Student: The target is a PepSY domain-containing protein from Bacillaceae, with this sequence: MQIGTRIIYNPYTGYVLNNSLYQMEGALRDDLRPDKIEFIDLPYGYNENHFDTAIEYHVDVETKTIVVDAYIDPETGEIVYNNTAKP

The starting binder is an antibody Fv: VH: EVQLVESGGALVQPGRSLRLSCAASGFTFSNYFMHWVRQAPGKGLEWVSGIIRTSNKAGYADSVKGRFTISRDNAKNSLYLQVNSLRAEDTALYYCVKMYIGLNYYGRAVVYFDYWGQGTLVTVSS VL: DIVMTQFPLSLPVTPGEPASISCRSSQSLQKPDRPIYLDWYLQKPGQSPQLLIYLVSNRFSGVPDRFSGSGSGTDFTLKISRVEAEDVGVYYCMQGLGRPTFGQGTRLEIK

Here is the predicted structure of the unmutated complex.
């Protein structure tokens, strides 16, 4: 039985709290200390189809979906930022 | 602790092929982009190829495109470089390299090469 | 590809004196609303390269505070406030905005 991934996030900002890629330097961000958390559940294999190039992402708190903010284009090697506004 | 151990380098004649391997441990291999960087004897560093979290897509330096193929096996925590049609200018120490992926204080992506293996030597000589 | 040019290529230094290494990119690495992907690596004799500075000015874990980085646009500098014997090796800048490319290296030696 294959089970997917749970994304835990700040419901006010969309900032992902359980991403192993989040290592912080400097001061701890205030949005890592919300008084409430929410989650979305991703199906098995979601990462292979949607996260294979991503280097920056968040949760859109209104649609409760993953938004990729930046990725690496594997053919050009270019770091590409999406135009989607962040909270 | 993170370890990257390369193997498969050898002395070969021009036109031959080798398969380089890199065994990874100490981190969740499938979360990271992986790269090969080479260094000709007494020379500087040259990026060769990179691969995303899956084996689906990869990038190559122009000097190796069409001759080299990068791949990965996430179940075996292994990175590979198939090096075909070898030329004298391919003589180098080949490094397996891990790319760190994180966020800075402002929530922007941070990437850099945080760990390098010891390298495996490919010598192409007649 | 973005060409990275280092100078000087050879840098003999007396222990205890400062050192400065320059790196220039063929195009600006500076983009709005994103980090500048410019890193510095040190390859000590007989060793693999190791990260010193990432994103222009951030010291990697365990790197002494005598190392500092600065710059913007196309021009970047690595400084060592007081060179020590263990600082001997070849220093490389690298850009990560596109396909990774390295400078030619700067060999730091004790004179």
């Amino acid at each position: 039985m294959q089970i997917g991934t749970r994304i835990i996030y700040n419901p006010y900002t969309g900032y992902v709290l359980n991403n192993s890629l989040y290592q912080m330097e400097g001061a701890l961000r205030d949005d890592l200390r919300p008084d409430k958390i929410e989650f979305i559940d991703l199906p098995y294999g979601y990462n292979e189809n949607h996260f294979d190039t991503a280097i920056e992402y968040h949760v859109d708190v209104e649609t409760k979906t993953i938004v990729v903010d930046a990725y690496i284009d594997p053919e050009t090697g270019e770091i590409v930022y999406n135009n989607t506004a962040k909270p | 602790e993170v370890q990257l151990v390369e193997s498969g380098g050898a002395l070969v004649q021009p036109g031959r092929s080798l398969r380089l391997s890199c065994a990874a441990s100490g981190f969740t291999f499938s979360n990271y982009f992986m790269h090969w960087v080479r260094q000709a004897p007494g020379k500087g560093l040259e990026w060769v190829s990179g691969i995303i979290r899956t084996s689906n897509k990869a990038g190559y330096a122009d000097s190796v495109k069409g001759r080299f193929t990068i791949s990965r096996d996430n179940a075996k925590n292994s990175l590979y470089l198939q090096v075909n049609s070898l030329r004298a200018e391919d003589t180098a120490l080949y490094y397996c390299v891990k790319m760190y992926i994180g966020l800075n204080y402002y929530g922007r992506a941070v990437v850099y090469f945080d760990y390098w293996g010891q390298g495996t030597l490919v010598t192409v000589s007649s | 590809d973005i060409v990275m040019t280092q100078f000087p290529l050879s840098l003999p230094v007396t222990p205890g004196e400062p050192a400065s290494i320059s790196c220039r990119s063929s195009q600006s690495l500076q983009k709005p609303d994103r980090p500048i992907y410019l890193d510095w690596y040190l390859q000590k004799p007989g060793q693999s390269p190791q990260l010193l500075i990432y994103l222009v000015s951030n010291r990697f874990s365990g790197v002494p505070d005598r190392f500092s980085g600065s710059g913007s646009g196309t021009d970047f500098t690595l400084k060592i406030s007081r060179v020590e014997a263990e600082d001997v090796g070849v220093y490389y800048c690298m850009q990560g905005l596109g396909r990774p490319t390295f400078g030619q290296g700067t060999r730091l030696e004790i004179k």

How does it sit on the target?

Tutor: All structures and binding outcomes here are computed, not measured. HC and LC mark the binder's heavy and light chains, and unprefixed residues are the target's. Numbering is sequential along each chain, not an antibody scheme.

CDR-H2 lies against D52, T53 and P74, with HC R53 hydrogen bonding to the backbone of F51 and A54. CDR-H3 covers I55 and reaches the loop around Y22, while HC R108 forms a salt bridge with E56. The light chain meets I79, Y81 and E25.

Student: The first step is HC Y100F with HC N104S. The tyrosine hydrogen bonds to Q23, and the asparagine only grazes R29. What happens?

Tutor: Predicted binding is about the same, so the starting design remains the current lead. HC F100 has no stable contact, and HC S104 brushes M24. The bond to Q23 appears dispensable.

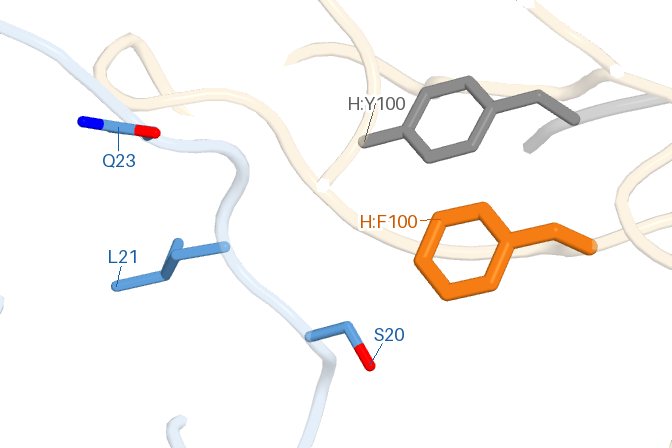
HC Y100F near S20, L21 and Q23, with the old side chain gray, the new one orange and target residues blue. Only one of the repeated predictions is pictured each time, with dashes for its possible hydrogen bonds; the discussion ignores those that don't recur across predictions.

Student: What about HC R53V and HC G59I? The arginine bonds to the backbone of F51, D52 and A54, and the glycine to that of P74.

Tutor: The pair is predicted to be harmless, but is not kept. HC V53 rests against E48 and D52, HC I59 meets P74 and G77, and HC K57 gains a salt bridge with D52. These contacts may offset the lost hydrogen bonds.

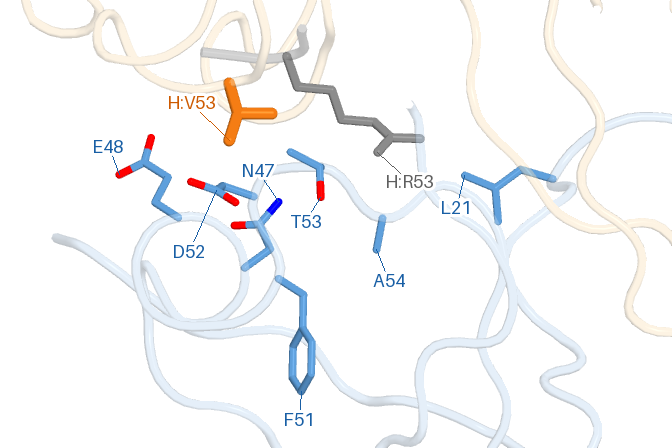
HC R53V beside E48, F51, D52 and A54.

Student: HC G59Q replaces that same glycine by P74, while HC Y105E removes a ring lying against A27 and R29.

Tutor: The score is essentially level, and neither is retained. HC Q59 touches P74 and G77. HC E105 loses the ring's packing but keeps a backbone bond to R29, which suggests the ring adds little in this pose.

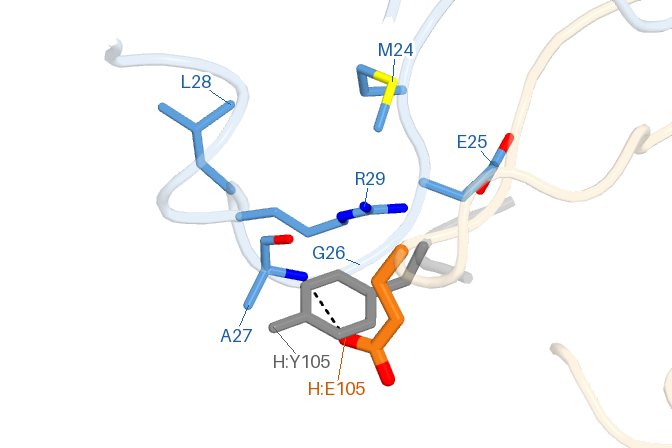
HC Y105E along the target loop from M24 to R29.

Student: Next come HC R108N and HC A109G. The arginine pairs with E56 but sits near the positive K86; the alanine touches I55 and bonds to E56 through its backbone.

Tutor: Predicted binding hardly moves, so the current lead stays. HC N108 hydrogen bonds to K86, and HC G109 retains the backbone bond. Losing an attraction and a repulsion together may roughly cancel.

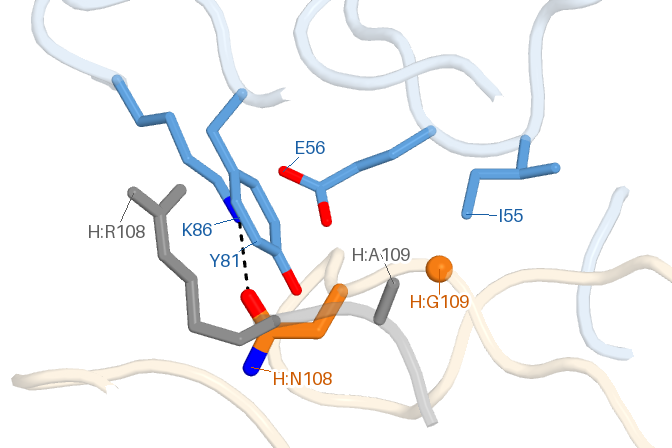
HC R108N and HC A109G with I55, E56, Y81 and K86.

Student: How do HC G102D, HC G107S and LC R99K fare? The first glycine skims L21 and I55, the second has a backbone bond to K86, and the arginine contacts T76 and the E75 backbone.

Tutor: They are predicted to be harmful and are dropped. The binder cannot be placed reliably, so contacts cannot explain the loss or single out a substitution.

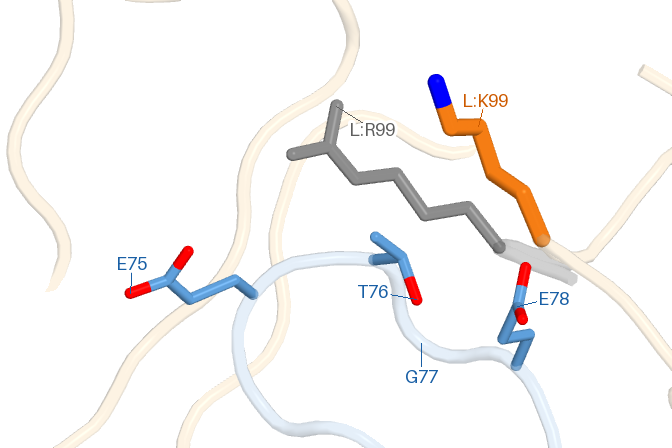
LC R99K near E75, T76, G77 and E78.

Student: And HC K57Y with HC N104Y? The lysine leans on P74, while the asparagine just reaches R29.

Tutor: This design is inferior by the score and is set aside. Its pose is also too uncertain to show what either tyrosine does.

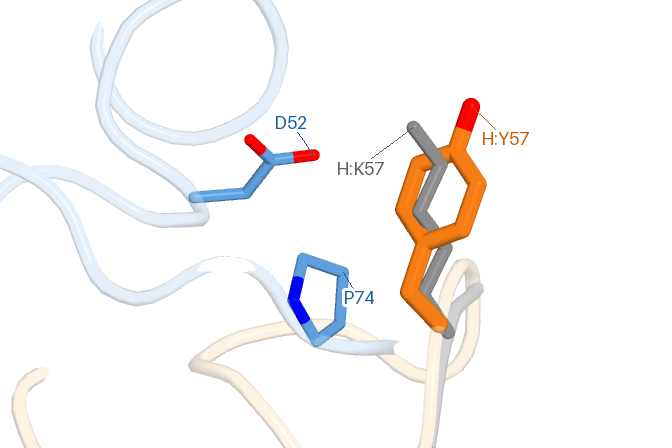
HC K57Y beside D52 and P74.

Student: HC A58G changes a residue at the fringe of P74 and E75, and HC M99L changes one resting on I72.

Tutor: Together they are predicted to be harmless, without displacing the current lead. HC G58 stays peripheral, and HC L99 only grazes I72. HC T54 gains hydrogen bonds to D52 while LC R99 loses its bond to E75, possibly an even trade.

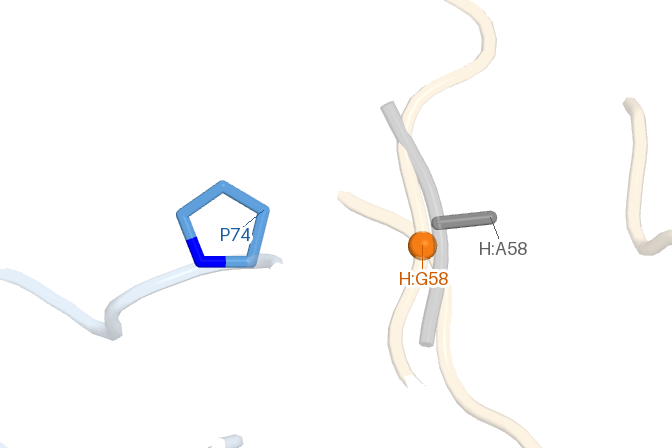
HC A58G next to P74.

Student: What of HC N31Q and HC N56Y? These asparagines make only glancing contact, with L21 and D52 respectively.

Tutor: There is no clear change in predicted binding, and neither carries forward. The longer HC Q31 hydrogen bonds to S20, while HC Y56 remains marginal. A surface hydrogen bond may gain little because it replaces bonds to water.

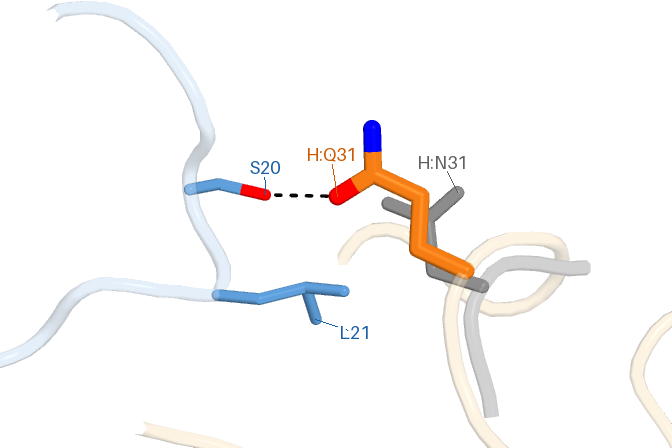
HC N31Q with S20 and L21.

Student: Then HC I52M and HC I101V. The first isoleucine lies against D52, T53 and P74, the second against L21 and I55.

Tutor: Predicted binding is stronger, and this becomes the current lead. HC M52 keeps the same partners, and HC V101 keeps I55. HC F33 now reaches I55, and the backbones of HC R53 and HC T54 gain bonds to D52, though some contacts go, including HC M99 with I72. A flexible methionine and a smaller valine may let the loops settle better, but their shares cannot be separated.

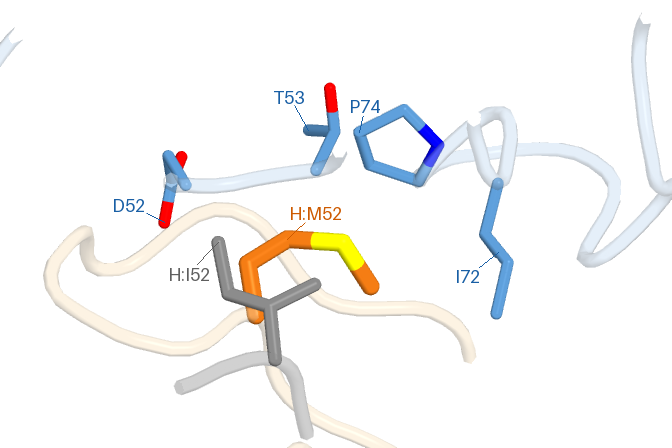
HC I52M among D52, T53, I72 and P74.

Student: On that design, HC F33I and HC Y105L replace two rings. The first touches T53, I55 and I72, the second M24 and R29.

Tutor: By the score it is a tie, so both rings stay. HC I33 makes only faint contacts, and HC L105 holds on to M24. HC M99 regains I72, perhaps compensating.

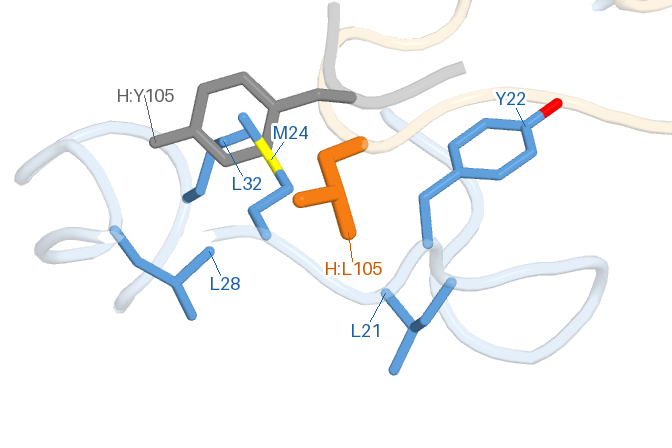
HC Y105L near Y22, M24 and L28, with the old binder laid onto the new pose.

Student: What about HC V111L, HC Y112R and LC Y37F? The valine sits on I55, the HC tyrosine has no lasting contact, and the LC tyrosine sits on I79.

Tutor: The combination is predicted to be helpful, and all three enter the current lead. HC L111 and LC F37 keep their hydrophobic partners, while HC R112 forms a salt bridge with E25. HC Y100 also bonds to E25, and HC R53 to Y22. Pairing the acidic E25 with a positive charge is a plausible reason, though this step does not isolate it.

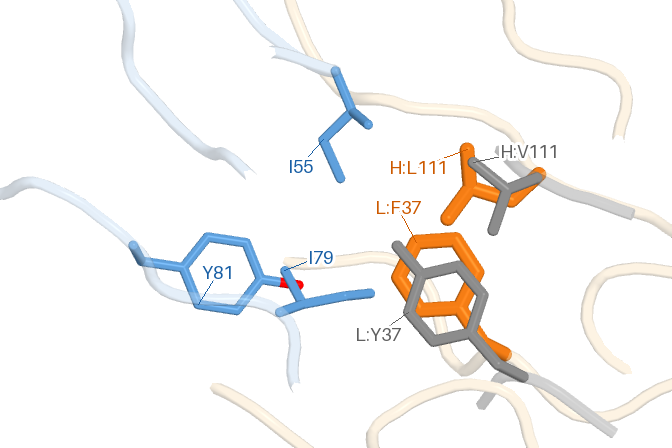
LC Y37F and HC V111L with I55, I79 and Y81.

Student: Now HC R53L, HC G102Q and HC Y106F. The arginine bonds to Y22, F51, D52 and A54. The glycine lightly touches N19, Y22, Q23 and I55, and the tyrosine rests on L32.

Tutor: Predicted binding is far weaker, and the set is rejected. HC L53 contacts N47, E48 and D52, but its side chain cannot donate hydrogen bonds. HC Q102 bonds to N19, and HC F106 scarcely reaches L32. Losing the arginine's network may matter, although valine there was tolerated in an earlier setting, and crowding at HC position 102 could contribute.

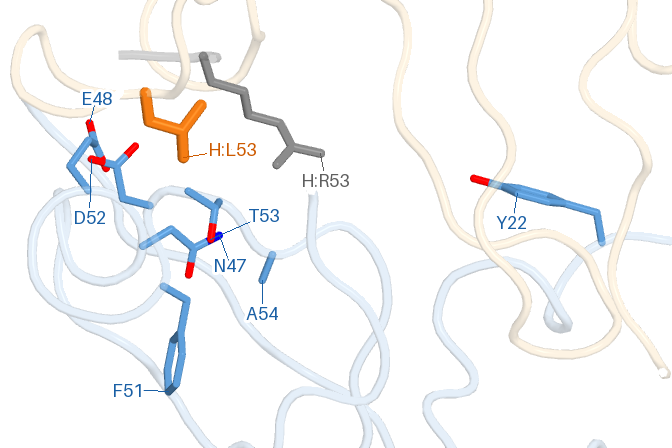
HC R53L among Y22, N47, E48, F51 and D52.

Student: How about HC T54V with HC Y106G? The threonine touches E48 and bonds to D52 through both side chain and backbone. The tyrosine still rests on L32.

Tutor: The result is superior by the score and becomes the current lead. HC V54 keeps E48 and the backbone bond, while HC G106 merely brushes Y15 and L32. HC Y100 shifts its packing from Q23 to E25. The contacts do not readily explain the gain; glycine might let CDR-H3 bend more comfortably.

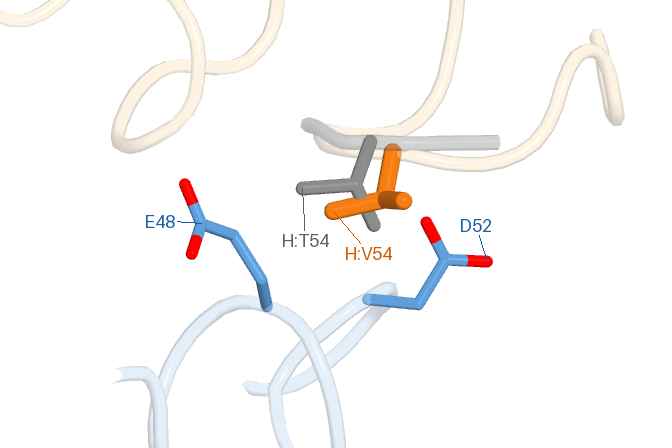
HC T54V beside E48 and D52.

Student: Next are HC R53H and HC Y105L. The arginine retains its network, and the tyrosine now lies across L17, M24, G26, A27 and L28.

Tutor: This pair is predicted to be very harmful and is discarded. HC H53 keeps a bond to the F51 backbone but loses the others, and HC L105 reaches only M24 and G26. Neighboring backbone bonds to D52 also disappear. The same leucine was tolerated earlier, which points toward the histidine, but the tyrosine now has more packing to lose.

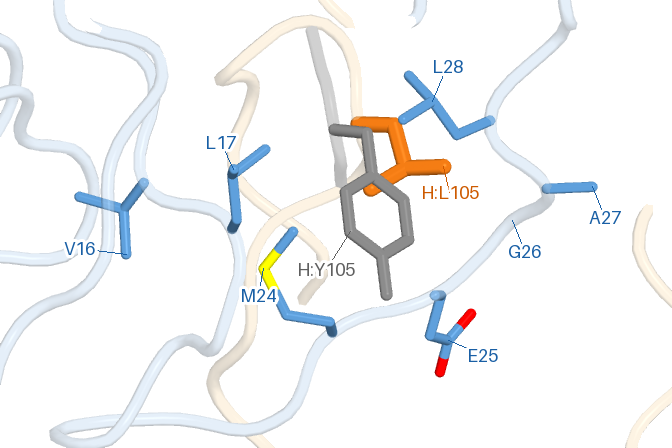
HC Y105L against L17 and the loop from M24 to L28.

Student: HC R112Q and LC R34F each remove a positive charge. The HC arginine pairs with E25; the LC arginine pairs with E56 and touches Y81.

Tutor: That design is far inferior by the score, so both arginines stay. HC Q112 has no stable partner, LC F34 keeps only Y81, and HC Y100 loses E25. The missing salt bridges are the likely cause, though either could dominate.

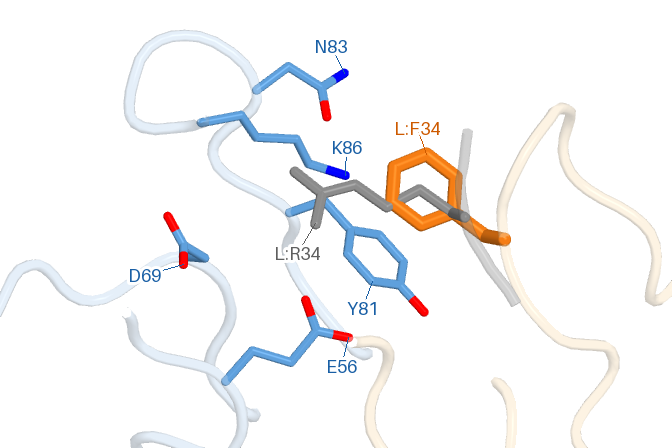
LC R34F near E56, D69 and Y81.

Student: And HC Y100F with HC V110I? Both old residues lie against E25, and the tyrosine hydrogen bonds to it.

Tutor: They are predicted to be harmless, leaving the current lead as it is. Both new residues touch E25, and HC F100 also meets Q23. Again the hydroxyl seems optional.

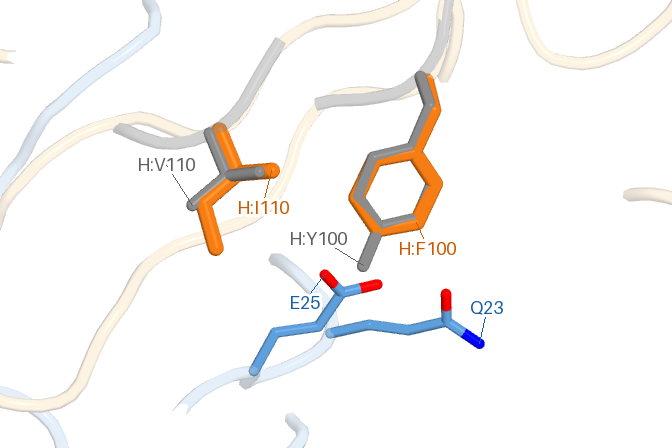
HC Y100F and HC V110I with Q23 and E25.

Student: What about HC N56G and LC G96L? The asparagine has no persistent contact, and the glycine only skims I79.

Tutor: Predicted binding is much the same, and neither is adopted. HC G56 stays out of contact, and LC L96 still hardly meets I79. Both positions appear peripheral.

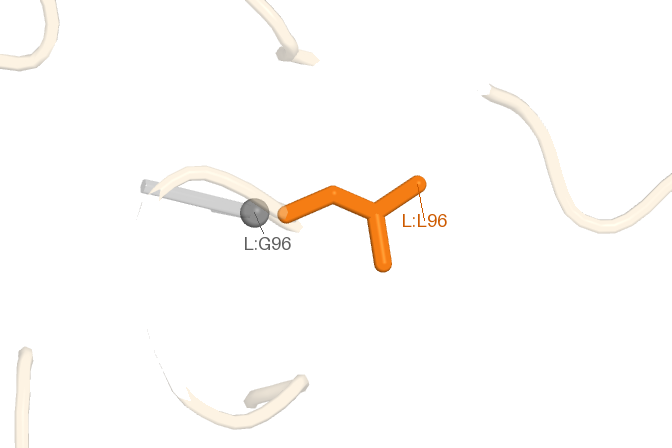
LC G96L, with no target residue close enough to be drawn.

Student: Which design is best overall?

Tutor: The one carrying HC I52M, HC T54V, HC I101V, HC Y106G, HC V111L, HC Y112R and LC Y37F. Its predicted binding is far stronger than at the start, and its interface is modelled with confidence. Its sequence is: VH: EVQLVESGGALVQPGRSLRLSCAASGFTFSNYFMHWVRQAPGKGLEWVSGIMRVSNKAGYADSVKGRFTISRDNAKNSLYLQVNSLRAEDTALYYCVKMYVGLNYGGRAVLRFDYWGQGTLVTVSS VL: DIVMTQFPLSLPVTPGEPASISCRSSQSLQKPDRPIFLDWYLQKPGQSPQLLIYLVSNRFSGVPDRFSGSGSGTDFTLKISRVEAEDVGVYYCMQGLGRPTFGQGTRLEIK

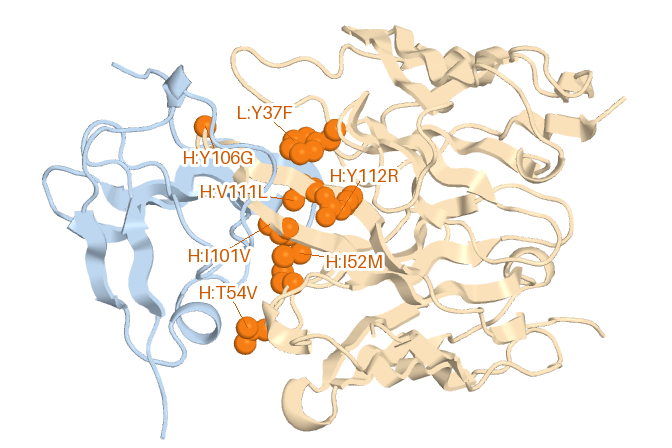
The final complex, with the target pale blue, the binder pale orange and side chains that differ from the start as orange spheres.

Student: So what does this target want from a binder?

Tutor: The predictions favor positive charges facing its acidic residues: HC R112 at E25 and LC R34 at E56. HC R108 also pairs with E56, but lies near K86 and seems replaceable. They favor arginine at HC 53, bonding to Y22 and the backbone from F51 to A54, with the neighboring CDR-H2 backbone holding D52.

Hydrophobic side chains suit the patches between: HC M52 by P74, HC V101 and HC L111 on I55, and LC F37 on I79. HC L103 and HC Y105 cover the loop around M24, with glycine at HC 106. Since substitutions come in groups, these individual roles are inferences.

The predictions argue against removing the HC 112 and LC 34 charges together, or shortening HC R53 once its network has formed. Enlarging HC G102 also deserves caution, as both steps that include it weaken predicted binding.